Interviewer: The target is the flagellar protein FlgN from Bacillota, possibly just one domain of it: MSAAALTELTRLLEEQVQLYRTLNELAGRKEEALRLADVEAVEQINKLEQALVVKGGRLEKQRYEAQADLAVAWGVPVAELTLRAIAERADWATVARCRAAGAELGKLLAELEERNARCASIIAGALELVKRTLGGVAAGKNLVDRRV

The starting nanobody, numbered sequentially rather than by an antibody scheme, is: EVQLVESGGGLVQPGGSLRLSCAASGRTGGLGLMAWFRQAPGQEREFVAGISVRSGTTLYADSVRGRFTNSRDNSKNTLYLQMNSLRAEDTAVYYCAAAQMSTLIFLDEPDEFAYWGQGTLVTVSS

Structure prediction before any mutation:
Amino acid sequence: MSAAALTELTRLLEEQVQLYRTLNELAGRKEEALRLADVEAVEQINKLEQALVVKGGRLEKQRYEAQADLAVAWGVPVAELTLRAIAERADWATVARCRAAGAELGKLLAELEERNARCASIIAGALELVKRTLGGVAAGKNLVDRRV
Amino acid sequence: EVQLVESGGGLVQPGGSLRLSCAASGRTGGLGLMAWFRQAPGQEREFVAGISVRSGTTLYADSVRGRFTNSRDNSKNTLYLQMNSLRAEDTAVYYCAAAQMSTLIFLDEPDEFAYWGQGTLVTVSS
């Protein structure tokens, strides 16, 4: 049994859970700030997000490496590193902890992607409104350029 | 957001066949994996079959390998499960599920799937 490698994977998943809970909270606050057109709040939230996104990338790389190490140790393709495969090789308590962390992380990742998509949609809508306003100003500029 | 609607469930005799369909609609462009899960009375939801949206690569639970075939019609955003040589233990509510590949840690874990259909009942009985 590669108990140390599975313990490390589980710890990394749990660290990712805490990080992505924080990122989800920030994304929710950013969505609200965008709806209120609160530019200063959006800028503050973006700064807080930046450091956490960098940490997220490092943790994700470490998790992938832990999964690859387990796959090699168990002689299976990484894609077959399923909860069933873990259950065949580890005690119930270890499986339960790993399952819980994986399920929560997957949920948080999905929620964050949906929240970020909504933020992007709000931003795109605001840009479209600005473009129509500038188009209207350009049309009004033609009227102002008319001379008596 | 994605909506999944299953169809094709019904009553069938042991040894018979049934084909389930799952129509996907909404913001489906980010989906990476579509899967079938099933739940028998008093049991937890169980992975049956999955298919990668991009590659078409399939994964099957050992209990259905060789009897069930998972496939996808890209032009209709529809997932199919062809179920052959049905047995009494295949009786369950069958659910279509979907997730982005980037959000899946363990491919057989139902709690990692963000999108679910309402289910379609399959009964295998004499």

Designer: Every structure and binding outcome here is a computer prediction, not a measurement.

Interviewer: What does the binder mutation L107F do?

Designer: It scores below the starting design, which remains our template. L107, in CDR3, only grazes the target's A79, and with phenylalanine the model cannot place the binder reliably. The ring may be too bulky, though so faint a contact explains little.

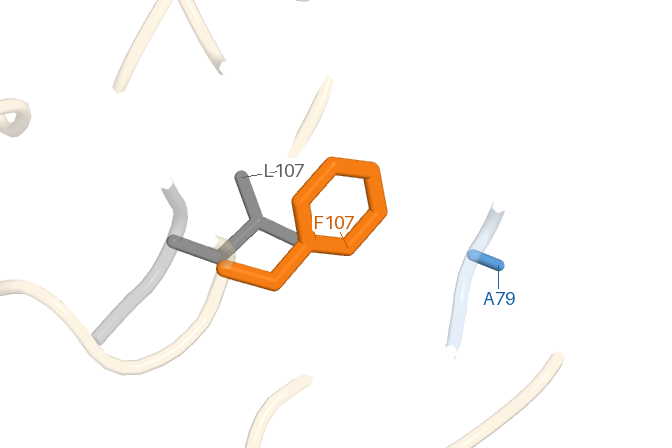
L107F beside target A79, with the old side chain gray, the new one orange and target residues blue. In every panel, a dashed line is a polar contact in that particular model; the text follows the consensus of the predictions, so the two can differ.

Interviewer: And E109Q, also in CDR3?

Designer: A predicted loss. E109 rests against target L83 and R99 and forms a salt bridge with that arginine. Glutamine keeps the shape but drops the charge, which may be why this mutant finds no dependable pose.

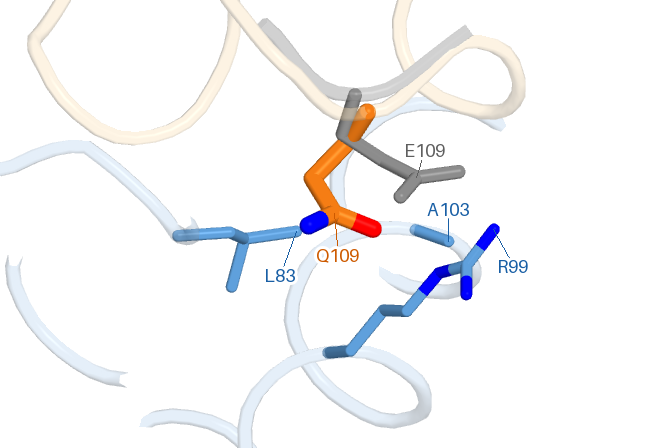
E109Q overlaid on the template's pose, with target L83, R99 and A103.

Interviewer: How does D111W fare?

Designer: It is less likely to bind, by the model. D111 in CDR3 just brushes target A103, and the tryptophan mutant's placement is uncertain. A large ring in place of a small acid could disturb the loop, but the contacts don't settle it.

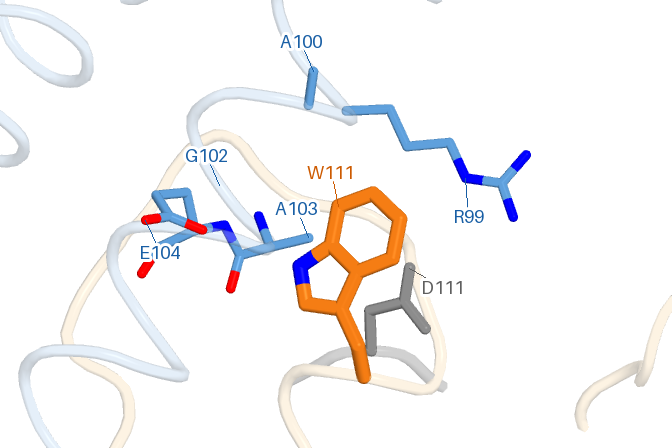
D111W overlaid on the template's pose, near target R99, G102 and A103.

Interviewer: What about I105P?

Designer: It scores below the template, without a convincing pose. The binder's I105 lies against target L13, G102 and L105, a nonpolar patch. Proline offers less reach, restricts the backbone and removes its amide hydrogen, any of which could hurt CDR3.

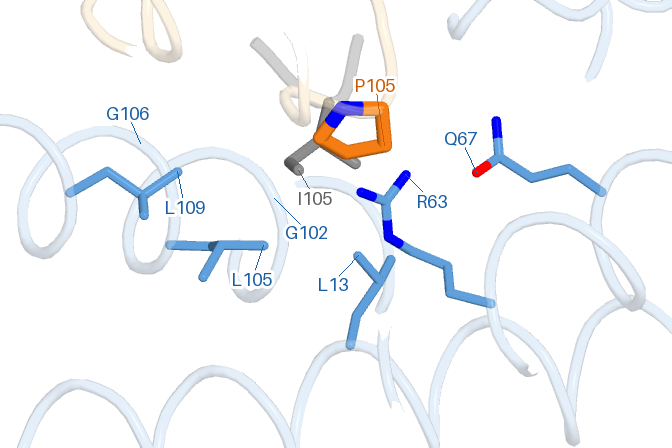
I105P among target residues including L13, G102 and L105.

Interviewer: What happens with Q100N?

Designer: A large predicted gain, and this mutant becomes the template. Q100 in CDR3 hydrogen-bonds to target E113, whereas the shorter asparagine sits against target L109, and the whole binder shifts. Binder E1 gains a backbone hydrogen bond to target E114, R27 in CDR1 meets A117, and T103 leaves L109 to hydrogen-bond with R63. The binder's I105 moves off target L13 and G102. The benefit probably comes from this rearrangement as a whole.

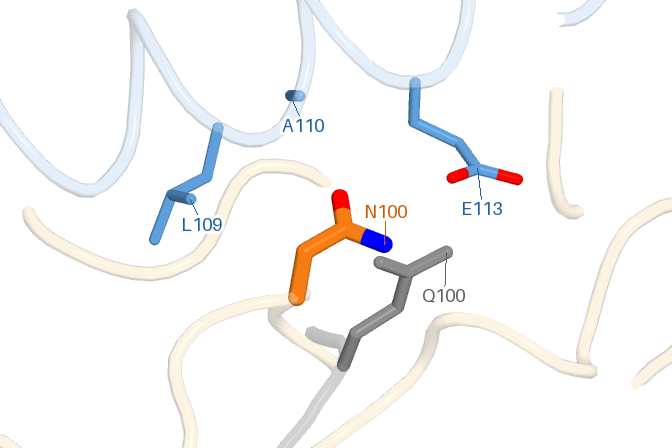
Q100N with target L109, A110 and E113.

Interviewer: What does E109D do on that template?

Designer: It scores far below it. Binder E109 still touches target L83 and pairs with R99, while the aspartate mutant has no trustworthy pose. The charge is unchanged and the side chain just one carbon shorter, so the contacts don't readily explain so large a drop.

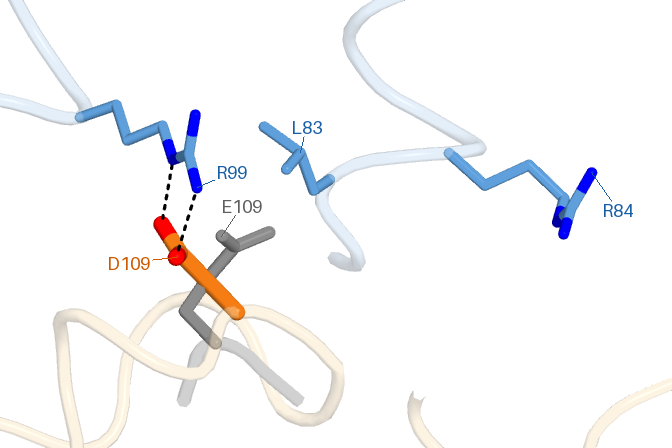
E109D with target L83, R84 and R99.

Interviewer: And L104R together with I105L?

Designer: The pair is much less likely to bind, by the model, and cannot be placed with confidence. In the template's CDR3, L104 leans on target A79, while I105 contacts L9 and Q67 and makes a backbone-to-backbone hydrogen bond with L83. Arginine brings charge to a nonpolar contact, and leucine moves the side chain's branch point. Either could be responsible.

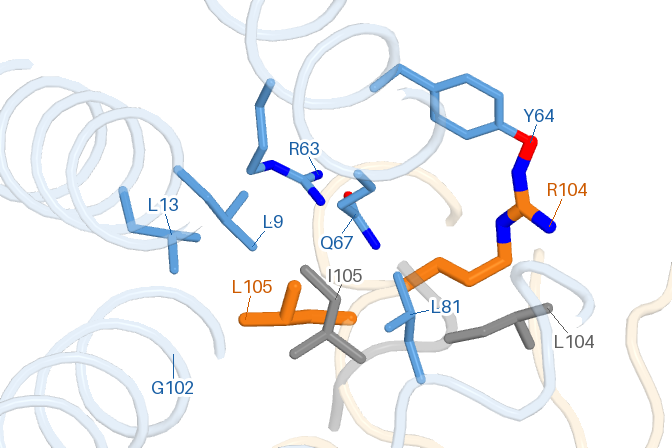
L104R and I105L with target residues including L9, L13, R63 and Q67.

Interviewer: How about L59M with N100T?

Designer: A large predicted loss. Binder L59, in CDR2, only skims target E80 and T82, while N100 sits on L109. The mutant has no reliable pose. Threonine branches close to the backbone and might reshape CDR3, but its effect can't be separated from the methionine's.

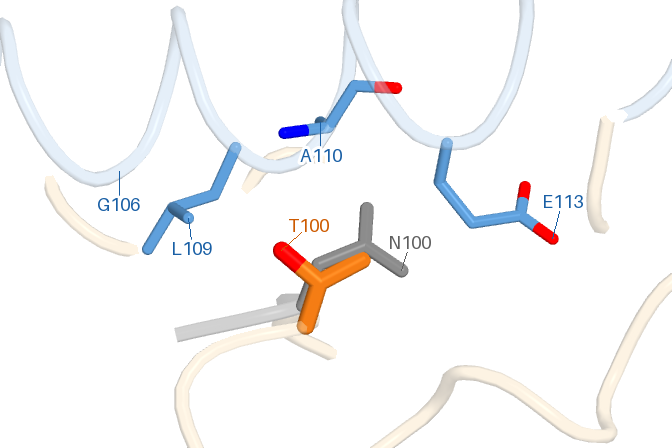
N100T with target G106, L109, A110 and E113.

Interviewer: What does L104Y do alone?

Designer: It scores far below the template, leaving the binder's position unclear. Leucine at 104 meets the small methyl group of target A79. Tyrosine is longer and more rigid, with a polar tip, so I infer that it fits this spot poorly.

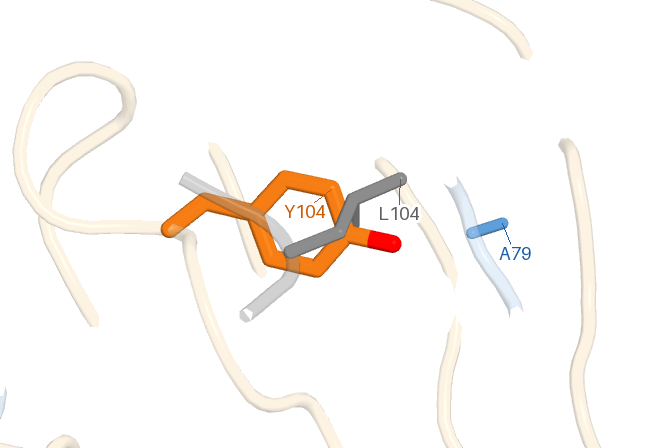
L104Y beside target A79.

Interviewer: And T103I?

Designer: A predicted gain, so it joins Q100N in the template. Threonine's hydrogen bond to target R63 gives way to isoleucine packing against the same residue. Arginine has a hydrocarbon stem beneath its charged tip, which plausibly suits a nonpolar partner. Elsewhere in CDR3, M101 picks up target G102, I105 picks up L83 and F106 reaches C98, although L104 lets go of A79.

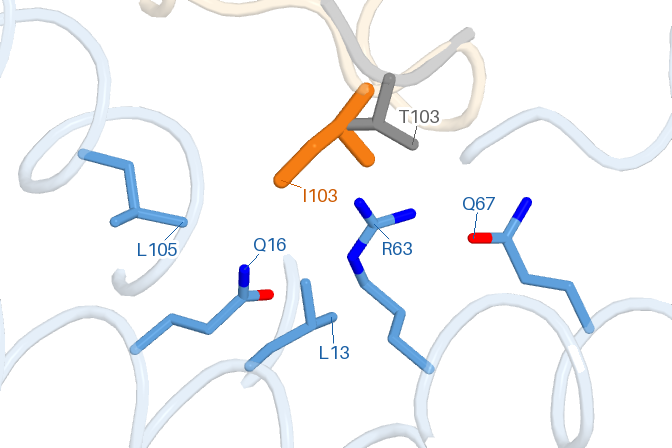
T103I with target R63 and neighbors including L13, Q16 and Q67.

Interviewer: What comes of I105R?

Designer: A large predicted loss, with no credible pose. Binder I105 now nestles against target L9, Q67 and L83, keeping its backbone hydrogen bond to L83. Burying a long, charged side chain between those leucines is probably costly.

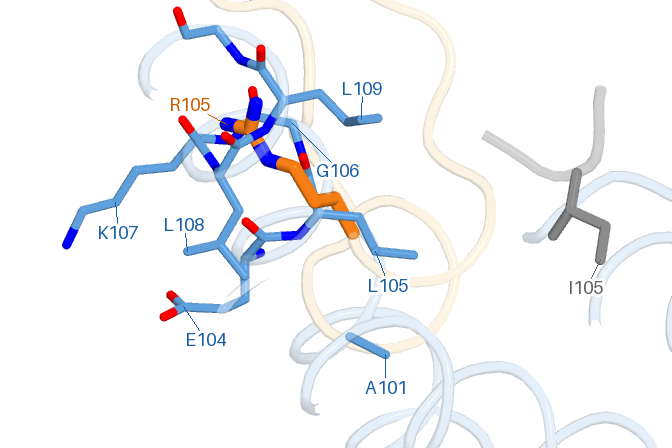
I105R overlaid on the template's pose, with target residues including L105, G106 and L109.

Interviewer: What if E109D is made now, with I103 present?

Designer: It scores about level with the template, so it isn't adopted. Aspartate keeps both the contact with target L83 and the salt bridge with R99, while binder M101 loses touch with target L109. The same mutation was a large predicted loss before T103I, so its effect seems to depend on the rest of the loop.

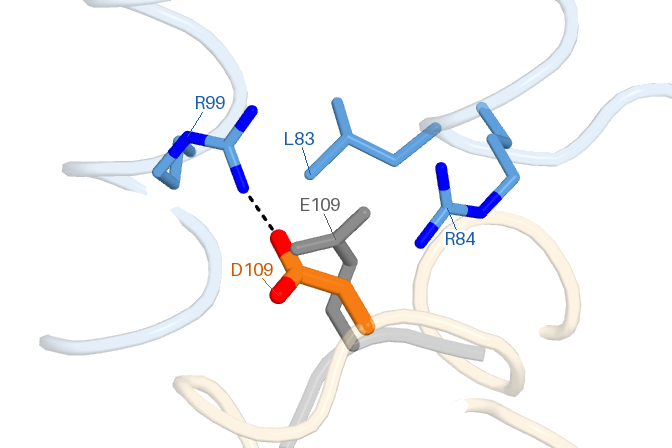
E109D in the I103 background, with target L83, R84 and R99.

Interviewer: And I105H?

Designer: By the model, it is far less likely to bind, and its pose is unresolved. Histidine's flat, polar ring probably cannot reproduce isoleucine's fit against target L9, Q67 and L83. Like the proline and arginine results, this suggests the site prefers a compact aliphatic side chain.

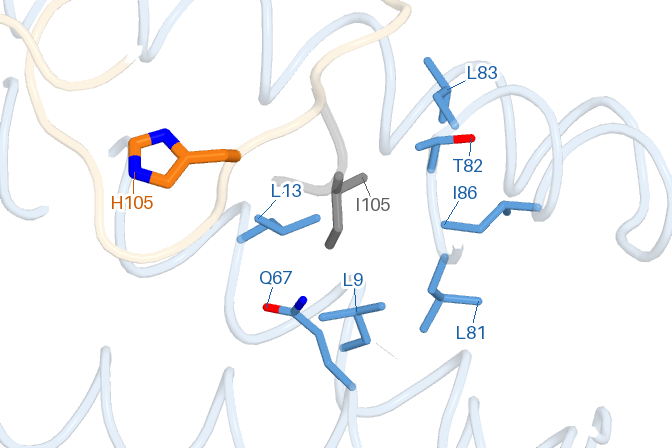
I105H overlaid on the template's pose, with target residues including L9, Q67 and L83.

Interviewer: How do F106I and Y115N do together?

Designer: They score far below the template, and the model can't settle on a placement. Both lie in CDR3, where F106 covers target L13, C98 and G102, and Y115 only glances off A110. Glycine has no side chain, leaving room for a ring to lie close to the helix. Losing the phenylalanine is thus the more obvious suspect, but neither mutation is isolated.

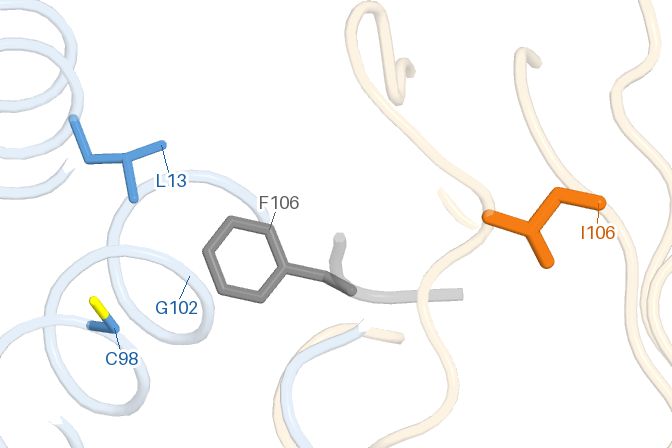
F106I overlaid on the template's pose, with target L13, C98 and G102.

Interviewer: What about E109D combined with E112Y?

Designer: A large predicted gain, and both enter the template. E112 in CDR3 touches target G102 and A103 and hydrogen-bonds to the A103 backbone. Tyrosine instead spreads over G102, L105 and G106, where glycines a helical turn apart offer a flat surface for a ring. Binder D109 stays on target L83 but lacks the R99 salt bridge.

Elsewhere, T57 in CDR2 reaches target A79, binder M101 trades G102 and L105 for Y20, and F106 leaves C98. Since E109D alone changes little on the same template, tyrosine probably drives the gain, though the two may cooperate.

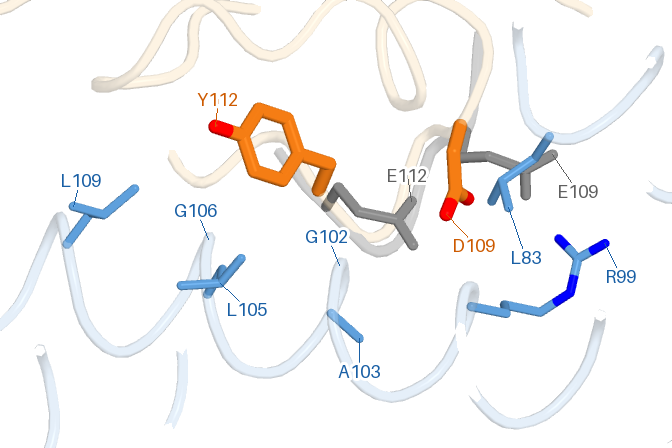
E109D and E112Y with target residues including L83, R99, G102, L105 and G106.

Interviewer: What does N100H do?

Designer: It scores about the same, so asparagine stays. Histidine keeps the contact with target L109 and extends to A110 and E113, while binder Y112 slips off target L105. There is evidently room for a ring here, but broader contact brings no predicted advantage.

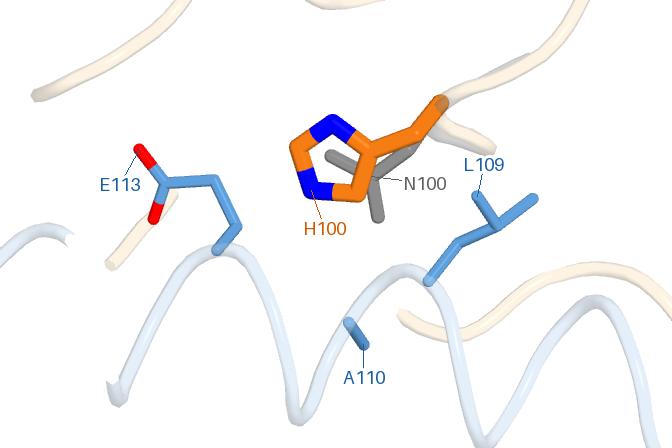
N100H with target L109, A110 and E113.

Interviewer: And I103S?

Designer: That is a large predicted loss. Serine hardly reaches target R63, where isoleucine packs. Binder L104 regains target A79, but T57 loses it, I105 loses its packing on L83, and Y112 comes off L105. With isoleucine also scoring above threonine, nonpolar bulk at 103 seems to help seat the surrounding loop.

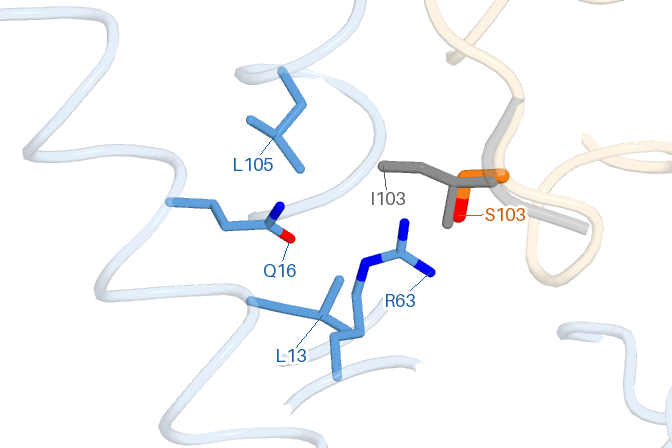
I103S with target L13, Q16, R63 and L105.

Interviewer: Which design comes out best overall?

Designer: The one carrying Q100N, T103I, E109D and E112Y, which scores far above the start and has a confidently predicted interface: EVQLVESGGGLVQPGGSLRLSCAASGRTGGLGLMAWFRQAPGQEREFVAGISVRSGTTLYADSVRGRFTNSRDNSKNTLYLQMNSLRAEDTAVYYCAAANMSILIFLDDPDYFAYWGQGTLVTVSS

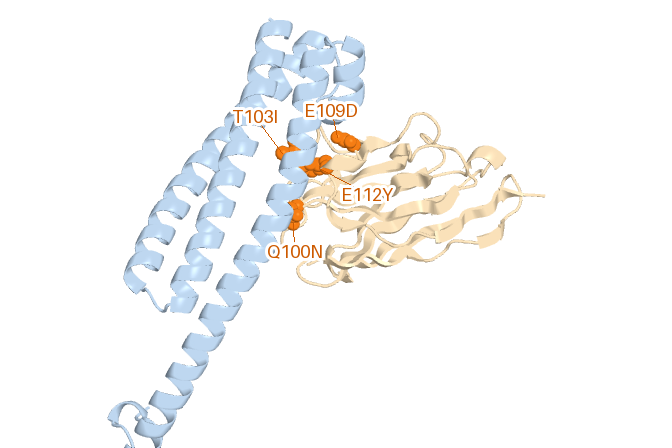
The final complex, with the target pale blue, the binder pale orange and the side chains that differ from the start as orange spheres.

Interviewer: So what does this target want from a binder?

Designer: The predictions favor a CDR3 that lays mostly nonpolar side chains across the target's helices. That means isoleucine at 103 against R63, and isoleucine at 105 against L9, Q67 and L83, with its backbone bonded to L83. The best design also has aromatic rings on the glycine-bearing face, F106 by target L13, L83 and G102, and Y112 over G102, L105 and G106. Asparagine or histidine suits position 100 beside target L109, and binder M101 covers L109 and Y20.

Around that core, binder R27 forms salt bridges with target E113 and E114, D108 hydrogen-bonds to T82, and T57 and L59 rest on A79 and E80, although none of these is tested alone. An acid at binder 109 looks preferable to glutamine, but the best design manages without its salt bridge.

The predictions disfavor serine at 103, proline, arginine or histidine at 105, and aromatic replacements at 104, 107 and 111, at least on the templates tried. Even a conservative swap needs rechecking once the rest of the loop changes.